# Nanobody recognition of a DUF5062 domain-containing protein

Target, a DUF5062 domain-containing protein: MSKSSKLHNEDKLVKKALEIAGKMAKMQGFDLPQSPQPVKVKAIYLFLVDAKQITPLPESKLDGANIKHRLALWIHNALPDNDPLK

Starting nanobody, numbered sequentially rather than by an antibody scheme: DVQLQASGGGSVQAGGSLRLSCVASQNLSIYYSIGWYRQVPGSQRERVALILGEVTLYAGSVEGRFTISRDNAKNSIYLQMNNLKPEDSAVYYCRASRYSDYWGQGTQVTVSS

Folding the sequences together gives this model.
Amino acid sequence: MSKSSKLHNEDKLVKKALEIAGKMAKMQGFDLPQSPQPVKVKAIYLFLVDAKQITPLPESKLDGANIKHRLALWIHNALPDNDPLK
Amino acid sequence: DVQLQASGGGSVQAGGSLRLSCVASQNLSIYYSIGWYRQVPGSQRERVALILGEVTLYAGSVEGRFTISRDNAKNSIYLQMNNLKPEDSAVYYCRASRYSDYWGQGTQVTVSS
Repeated sequence: MSKSSKLHNEDKLVKKALEIAGKMAKMQGFDLPQSPQPVKVKAIYLFLVDAKQITPLPESKLDGANIKHRLALWIHNALPDNDPLK
Repeated sequence: DVQLQASGGGSVQAGGSLRLSCVASQNLSIYYSIGWYRQVPGSQRERVALILGEVTLYAGSVEGRFTISRDNAKNSIYLQMNNLKPEDSAVYYCRASRYSDYWGQGTQVTVSS
């Protein structure tokens, strides 16, 4: 799981995850405020856990890198097979 | 297991204010999703306000009028409700969620014209 299992285009996938989940929140009537990326990453992670879109990380893995990886996996699995980020 | 105890509801004239409180039985880390929801009989429970880490989110119908906050020293979550309208009348539930969902018992808010 750790660093050797990083996805192809993971940083771009994280940015895509923030974009898509932000749109999901807006469709539910919630606008995410402008935030530095680490703050936004945590907020989106919690939003997706709350919405049952991802499972929460165990306490031992709850850090910025693992949160980003979980978001990248989420959006990677949701994108079409022919998406250039895959 | 987290228990949540909600209080602060009541009856108020339109334009008035109320402050709801919710006391948790244990400390809630920043990694809990925390919020206030409301329900009118016959309708689904709707999200009113959320705390997600360092970010707060509000339903459009309450933005600018309601403020969610927390006091970690008191294990408490608050909803300050200003400029109340009759359509704000509902049972208000606090929620904390991480691995499981925990709900308060609800507190009734009634706003008369």

All structures and binding effects described here are computed rather than measured, and they may be mistaken.

## Round 1: L52Q/Y58F/A59W

In the binder's CDR2, L52 rests against the target's helical A43, L46 and F47, while Y58 and A59 graze target G29 and F30. The variant ranks far lower than the starting design, which remains the incumbent. No reliable binding mode emerges. Polar glutamine probably suits the hydrophobic patch poorly, though the bulky tryptophan could also interfere.

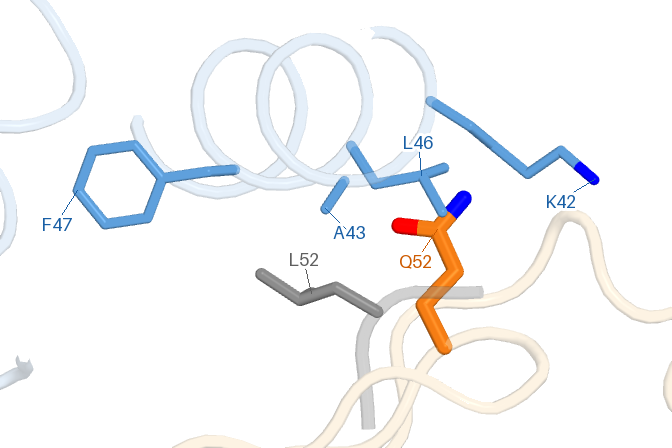
L52Q overlaid on the incumbent's pose by target A43, L46 and F47, with the old side chain gray, the new orange and target residues blue. Only one of the repeated predictions is pictured each time, with dashes for its possible hydrogen bonds; the text counts only contacts that most of the models share.

## Round 2: S33L/L52T/T56I

S33 in CDR1 hydrogen-bonds to target D50, L52 covers the hydrophobic patch, and T56 brushes target P33. This combination also ranks far lower, and the model cannot place it with confidence. Leucine cannot supply serine's hydrogen bond, and threonine may be too short and polar to replace L52.

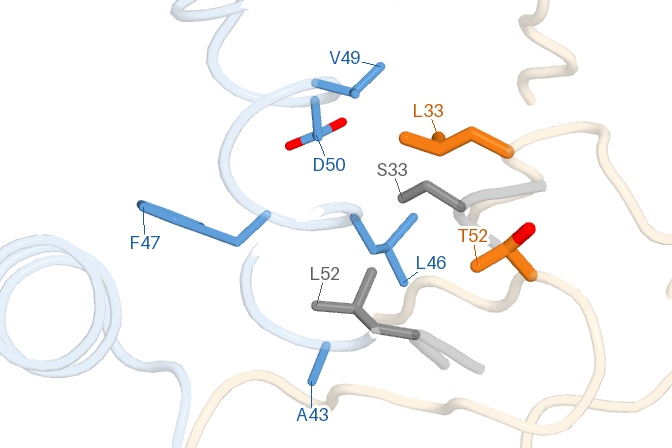
S33L and L52T near target A43, L46, F47 and D50.

## Round 3: Y32H/Y58V/S97F

Y32 has no lasting target contact, Y58 skims target G29 and F30, and S97 in CDR3 just reaches target D50 and K52. The variant ranks higher and becomes the incumbent.

F97 packs against target V49, D50 and K52, while H32 grazes target L46. V58 stays peripheral, but nearby G60 gains a backbone-to-backbone hydrogen bond with target G29. Either the added packing or this bond could explain the gain.

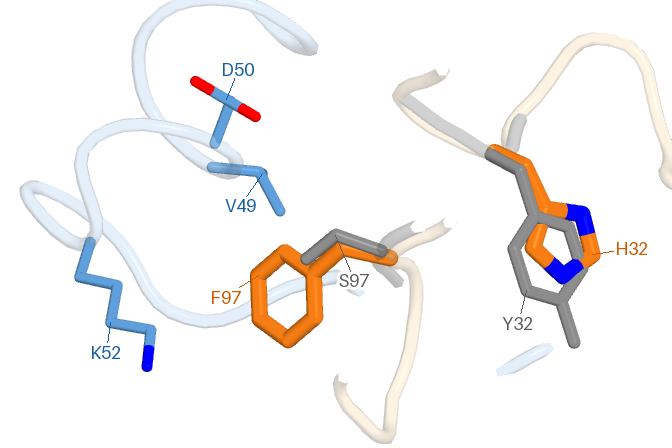
S97F and Y32H, with target V49, D50 and K52.

## Round 4: Y31F/H32Y/V58Y

Y31 lies against target K42 and L62. H32 and V58, both in slight contact, revert to tyrosine. The result ranks far lower.

Y32 packs on target V49 and P56, but F31 loses steady contact. The salt bridge from E54 to target K42 disappears, as does Y99's hydrogen bond to the backbone of target L57. A rearranged CDR1 may be disturbing its neighbours.

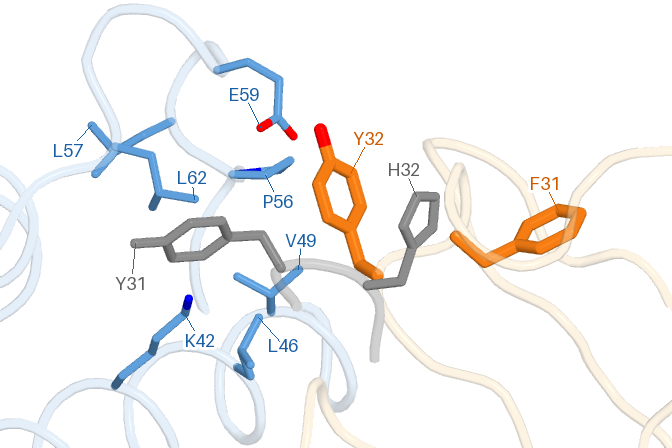
H32Y and Y31F, with target K42, V49, P56 and L62.

## Round 5: L50N/V55Y/R98Y

L50 lightly touches target D50, V55 packs on target P33 and A43, and R98 forms a salt bridge with target E59. Together the changes rank far lower, with no dependable pose. Losing the charge pair or crowding position 55 are both plausible causes.

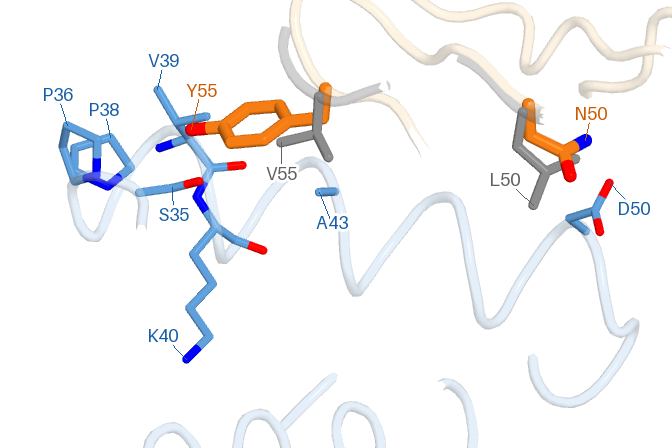
V55Y and L50N overlaid on the incumbent's pose, near target V39, K40, A43 and D50.

## Round 6: Y31G/L57D/R98Y

Y31 contacts target K42 and L62, L57 sits against target F30 and L32, and R98 pairs with target E59. Again the variant ranks far lower, and its placement is uncertain. Burying aspartate against nonpolar side chains is probably costly, although the other changes also remove interacting groups.

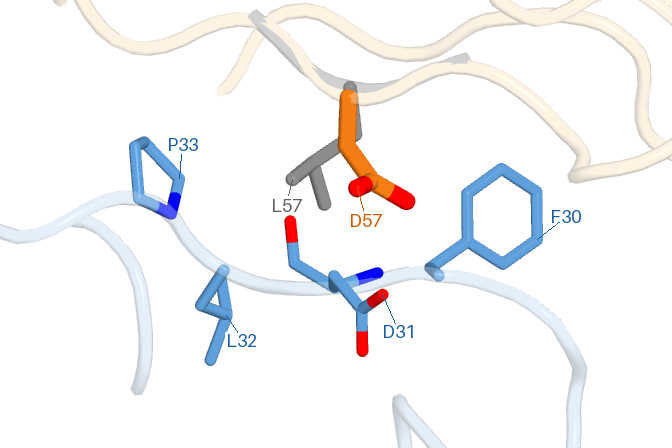
L57D overlaid on the incumbent's pose, beside target F30 and L32.

## Round 7: T56V/F97P

T56 grazes target P33, and F97 packs on target V49, D50 and K52. The ranking is about level, so the incumbent stays.

V56 remains marginal, and P97 only brushes target D50. Y31 loses its packing and S33 its hydrogen bond, but H32 now bonds to target K42 and packs on K42 and L46. This may compensate, suggesting that the ring at 97 is dispensable in some settings.

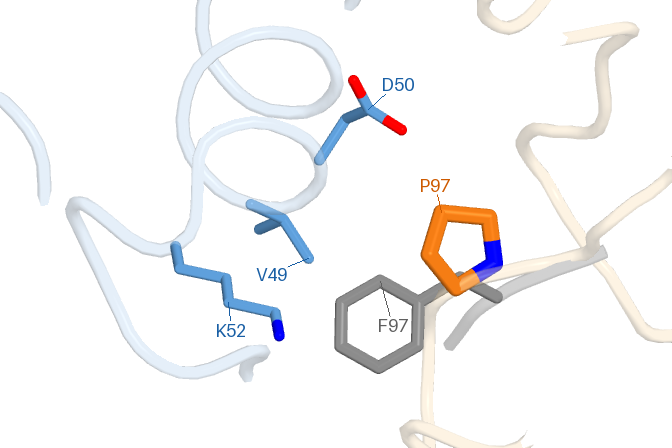
F97P beside target V49, D50 and K52.

## Round 8: L52Y/T56N/Y99W

L52 occupies the hydrophobic patch and T56 its margin. Y99 packs on target P56 and hydrogen-bonds to the backbone of target L57 and E59. The changes rank far lower and yield no convincing complex. Tyrosine may be too large for leucine's place, and tryptophan cannot reproduce the hydroxyl of Y99.

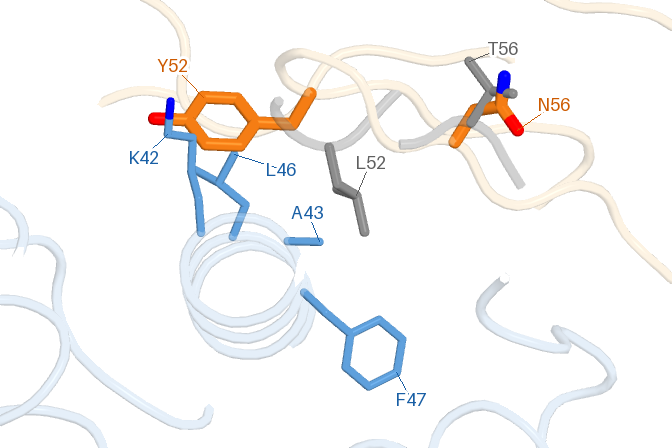
L52Y and T56N overlaid on the incumbent's pose, with target A43, L46 and F47.

## Round 9: A59V/R95K

A59 packs on target F30. R95 forms a salt bridge with target D50 but lies close to the like-charged target K52. This pair ranks higher and is carried forward.

V59 covers both G29 and F30 of the target, and L50 also comes to rest on F30. K95 keeps the salt bridge without the close approach to K52. Fuller packing and reduced repulsion may both contribute.

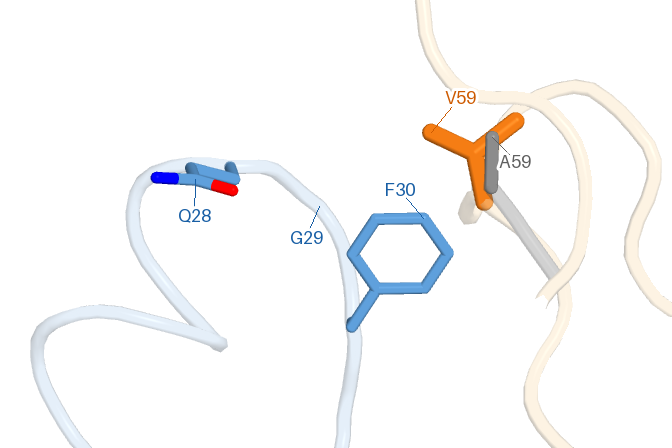
A59V beside target Q28, G29 and F30.

## Round 10: V55E/D101S

V55 contacts target P33 and A43, while D101 forms a salt bridge with target K52. The variant ranks lower and is set aside.

E55 keeps valine's contacts, adds target V39 and hydrogen-bonds to target S35. S101 loses touch with the target, and packing by S33 and V59 diminishes. The missing salt bridge is the likeliest cost.

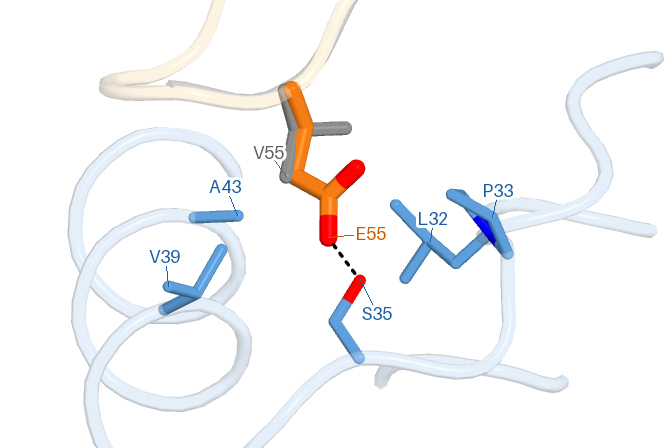
V55E among target P33, S35, V39 and A43.

## Round 11: I34M/V55E/S100D

V55 again starts against target P33 and A43; neither I34 nor S100 has a steady target contact. Ranking higher, this variant takes over as incumbent.

E55 packs along target V39, K40 and A43 and forms a salt bridge with K40, while M34 and D100 stay off the interface. H32 packs on target L46 and L62 and hydrogen-bonds to target E59, as Y31's packing and S33's hydrogen bond lapse. The new charge pair plausibly helps, though indirect effects cannot be excluded. The contrast with round 10 fits D101S being the liability there.

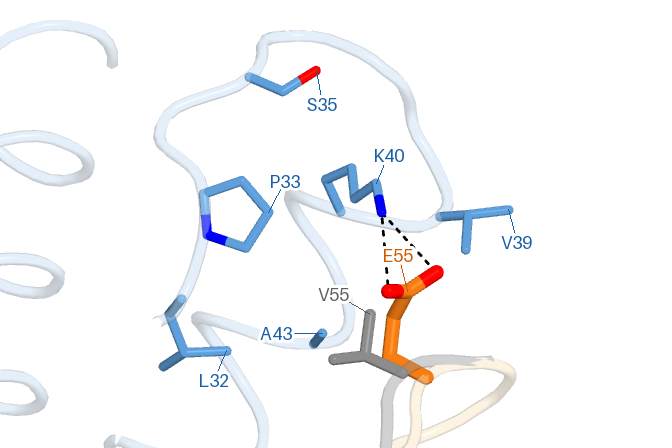
V55E among target V39, K40 and A43.

## Round 12: H32Y/V59A/F97S

These changes restore starting residues. H32 contacts target L46, E59 and L62, V59 covers target G29 and F30, and F97 now lies on target L46, V49 and P56. The reversion ranks far lower.

Y32 disengages, A59 keeps only F30, and S97 makes glancing contacts. Y31 regains its packing, but framework residues Y37 and R47 lose theirs on target D50. The replaced side chains appear to matter collectively.

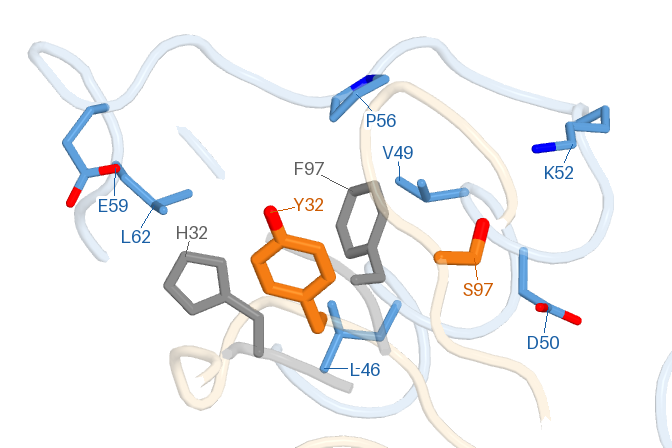
H32Y and F97S, with target L46, V49, P56, E59 and L62.

## Round 13: L50R/G53D/D101A

L50 packs on target F30 and F47, G53 skims target L46, and D101 pairs with target K52. The variant ranks far lower and finds no trustworthy pose. It brings charges to a nonpolar surface and deletes a salt bridge, and either could be responsible.

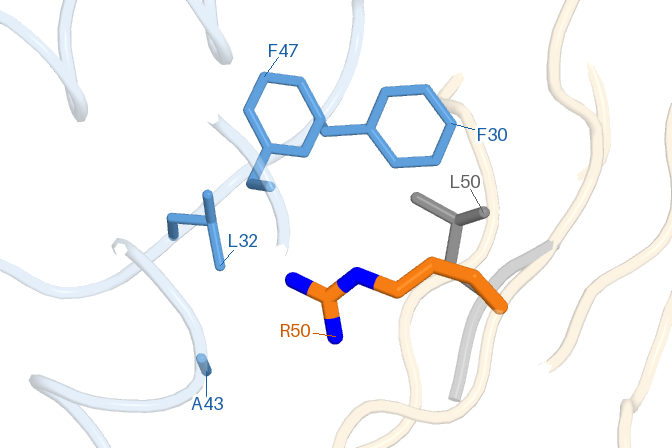
L50R overlaid on the incumbent's pose, near target F30 and F47.

## Round 14: S33R/E55Q/Y99L

S33 grazes target L46, E55 pairs with target K40, and Y99 rests on target P58. This set ranks far lower, with no well-defined complex. Glutamine forfeits the salt bridge, but earlier incumbents manage with neutral valine there, so crowding by R33 or loss of the Y99 ring may matter more.

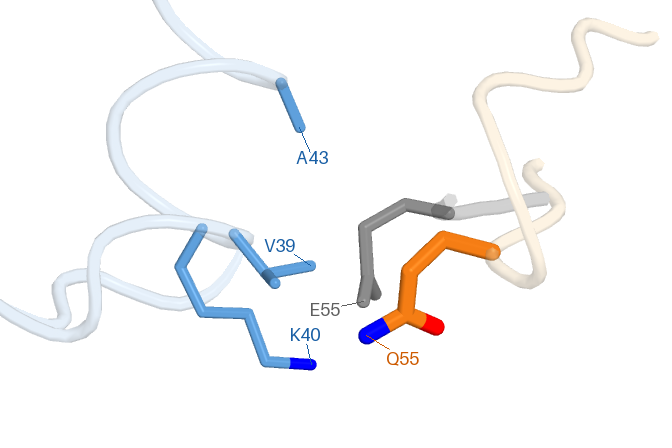
E55Q overlaid on the incumbent's pose, by target V39, K40 and A43.

## Round 15: L52V/F97Y/D101N

L52 covers target A43, L46 and F47; F97 contacts target L46, V49 and P56; and D101 pairs with target K52. These conservative changes rank far lower.

The binder shifts. V52 lies on target L46 and V49, Y97 and N101 both pack on target K52, and H32 trades its former partners for target P56. The shorter side chain at 52 and the lost charge at 101 may loosen the original fit.

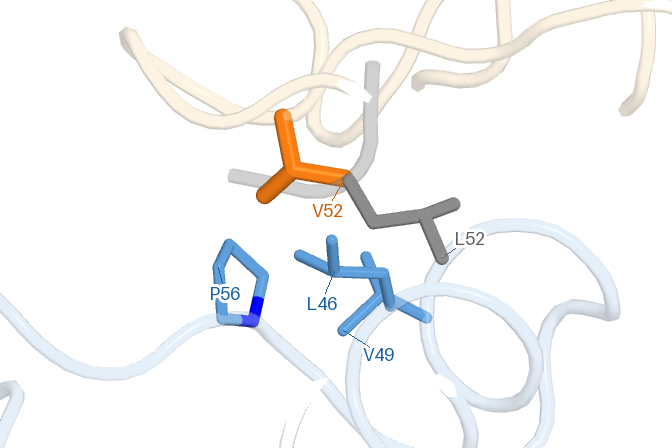
L52V with the old binder overlaid on the new pose, near target L46, V49 and P56.

## Round 16: V58A/F97L

V58 brushes target G29 and F30, and F97 spans target L46, V49 and P56. The smaller pair ranks far lower.

L97 retains only V49, and A58 grazes F30. Y37 and R47 lose packing on target D50, and R47 loses its bond to that residue's backbone. Reduced coverage may unsettle the framework, but the contacts do not explain why proline at 97 is tolerated in round 7.

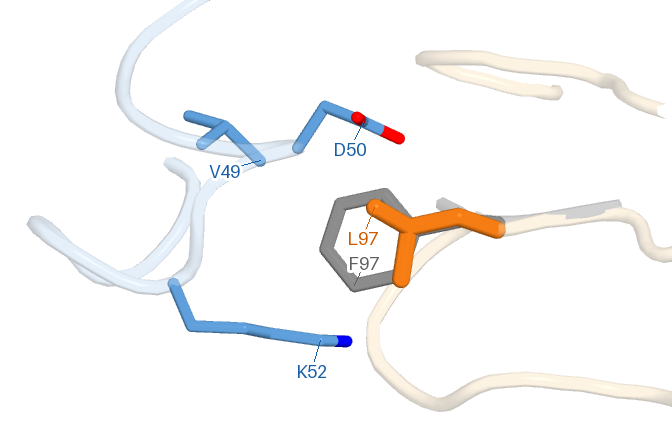
F97L with the old binder overlaid on the new pose, near target V49, D50 and K52.

## What the target wants from a binder

The best design comes from round 11 and carries Y32H/I34M/V55E/Y58V/A59V/R95K/S97F/S100D. It ranks far higher than the start, with a confidently predicted interface.

Final sequence: DVQLQASGGGSVQAGGSLRLSCVASQNLSIYHSMGWYRQVPGSQRERVALILGEETLVVGSVEGRFTISRDNAKNSIYLQMNNLKPEDSAVYYCKAFRYDDYWGQGTQVTVSS

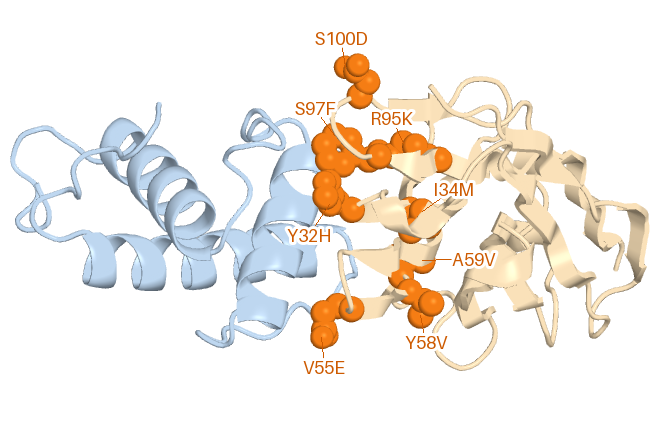
The final complex, with the target pale blue, the binder pale orange and side chains that differ from the start as orange spheres.

The predictions favor a hydrophobic centre supplied by CDR2. Binder L52 covers target A43, L46 and F47, while L50, L57 and V59 gather around target F30 and G60 bonds to the backbone of target G29. Every variant replacing L52 ranks far lower, though each has other changes too.

Around this centre, the predictions favor complementary charges: binder E55 against target K40, D101 against target K52, and R47 and K95 against target D50, which also accepts a hydrogen bond from Y37. Binder H32 suits the mixed surface of target L46, E59 and L62, and aromatic rings at 97 and 99 cover target V49, P56 and P58.

The modelled results argue against polar or charged residues at binder positions 50, 52 and 57, resizing L52, enlarging S33 and neutralizing D101. Because no change is tested alone, these preferences remain inferences from combinations.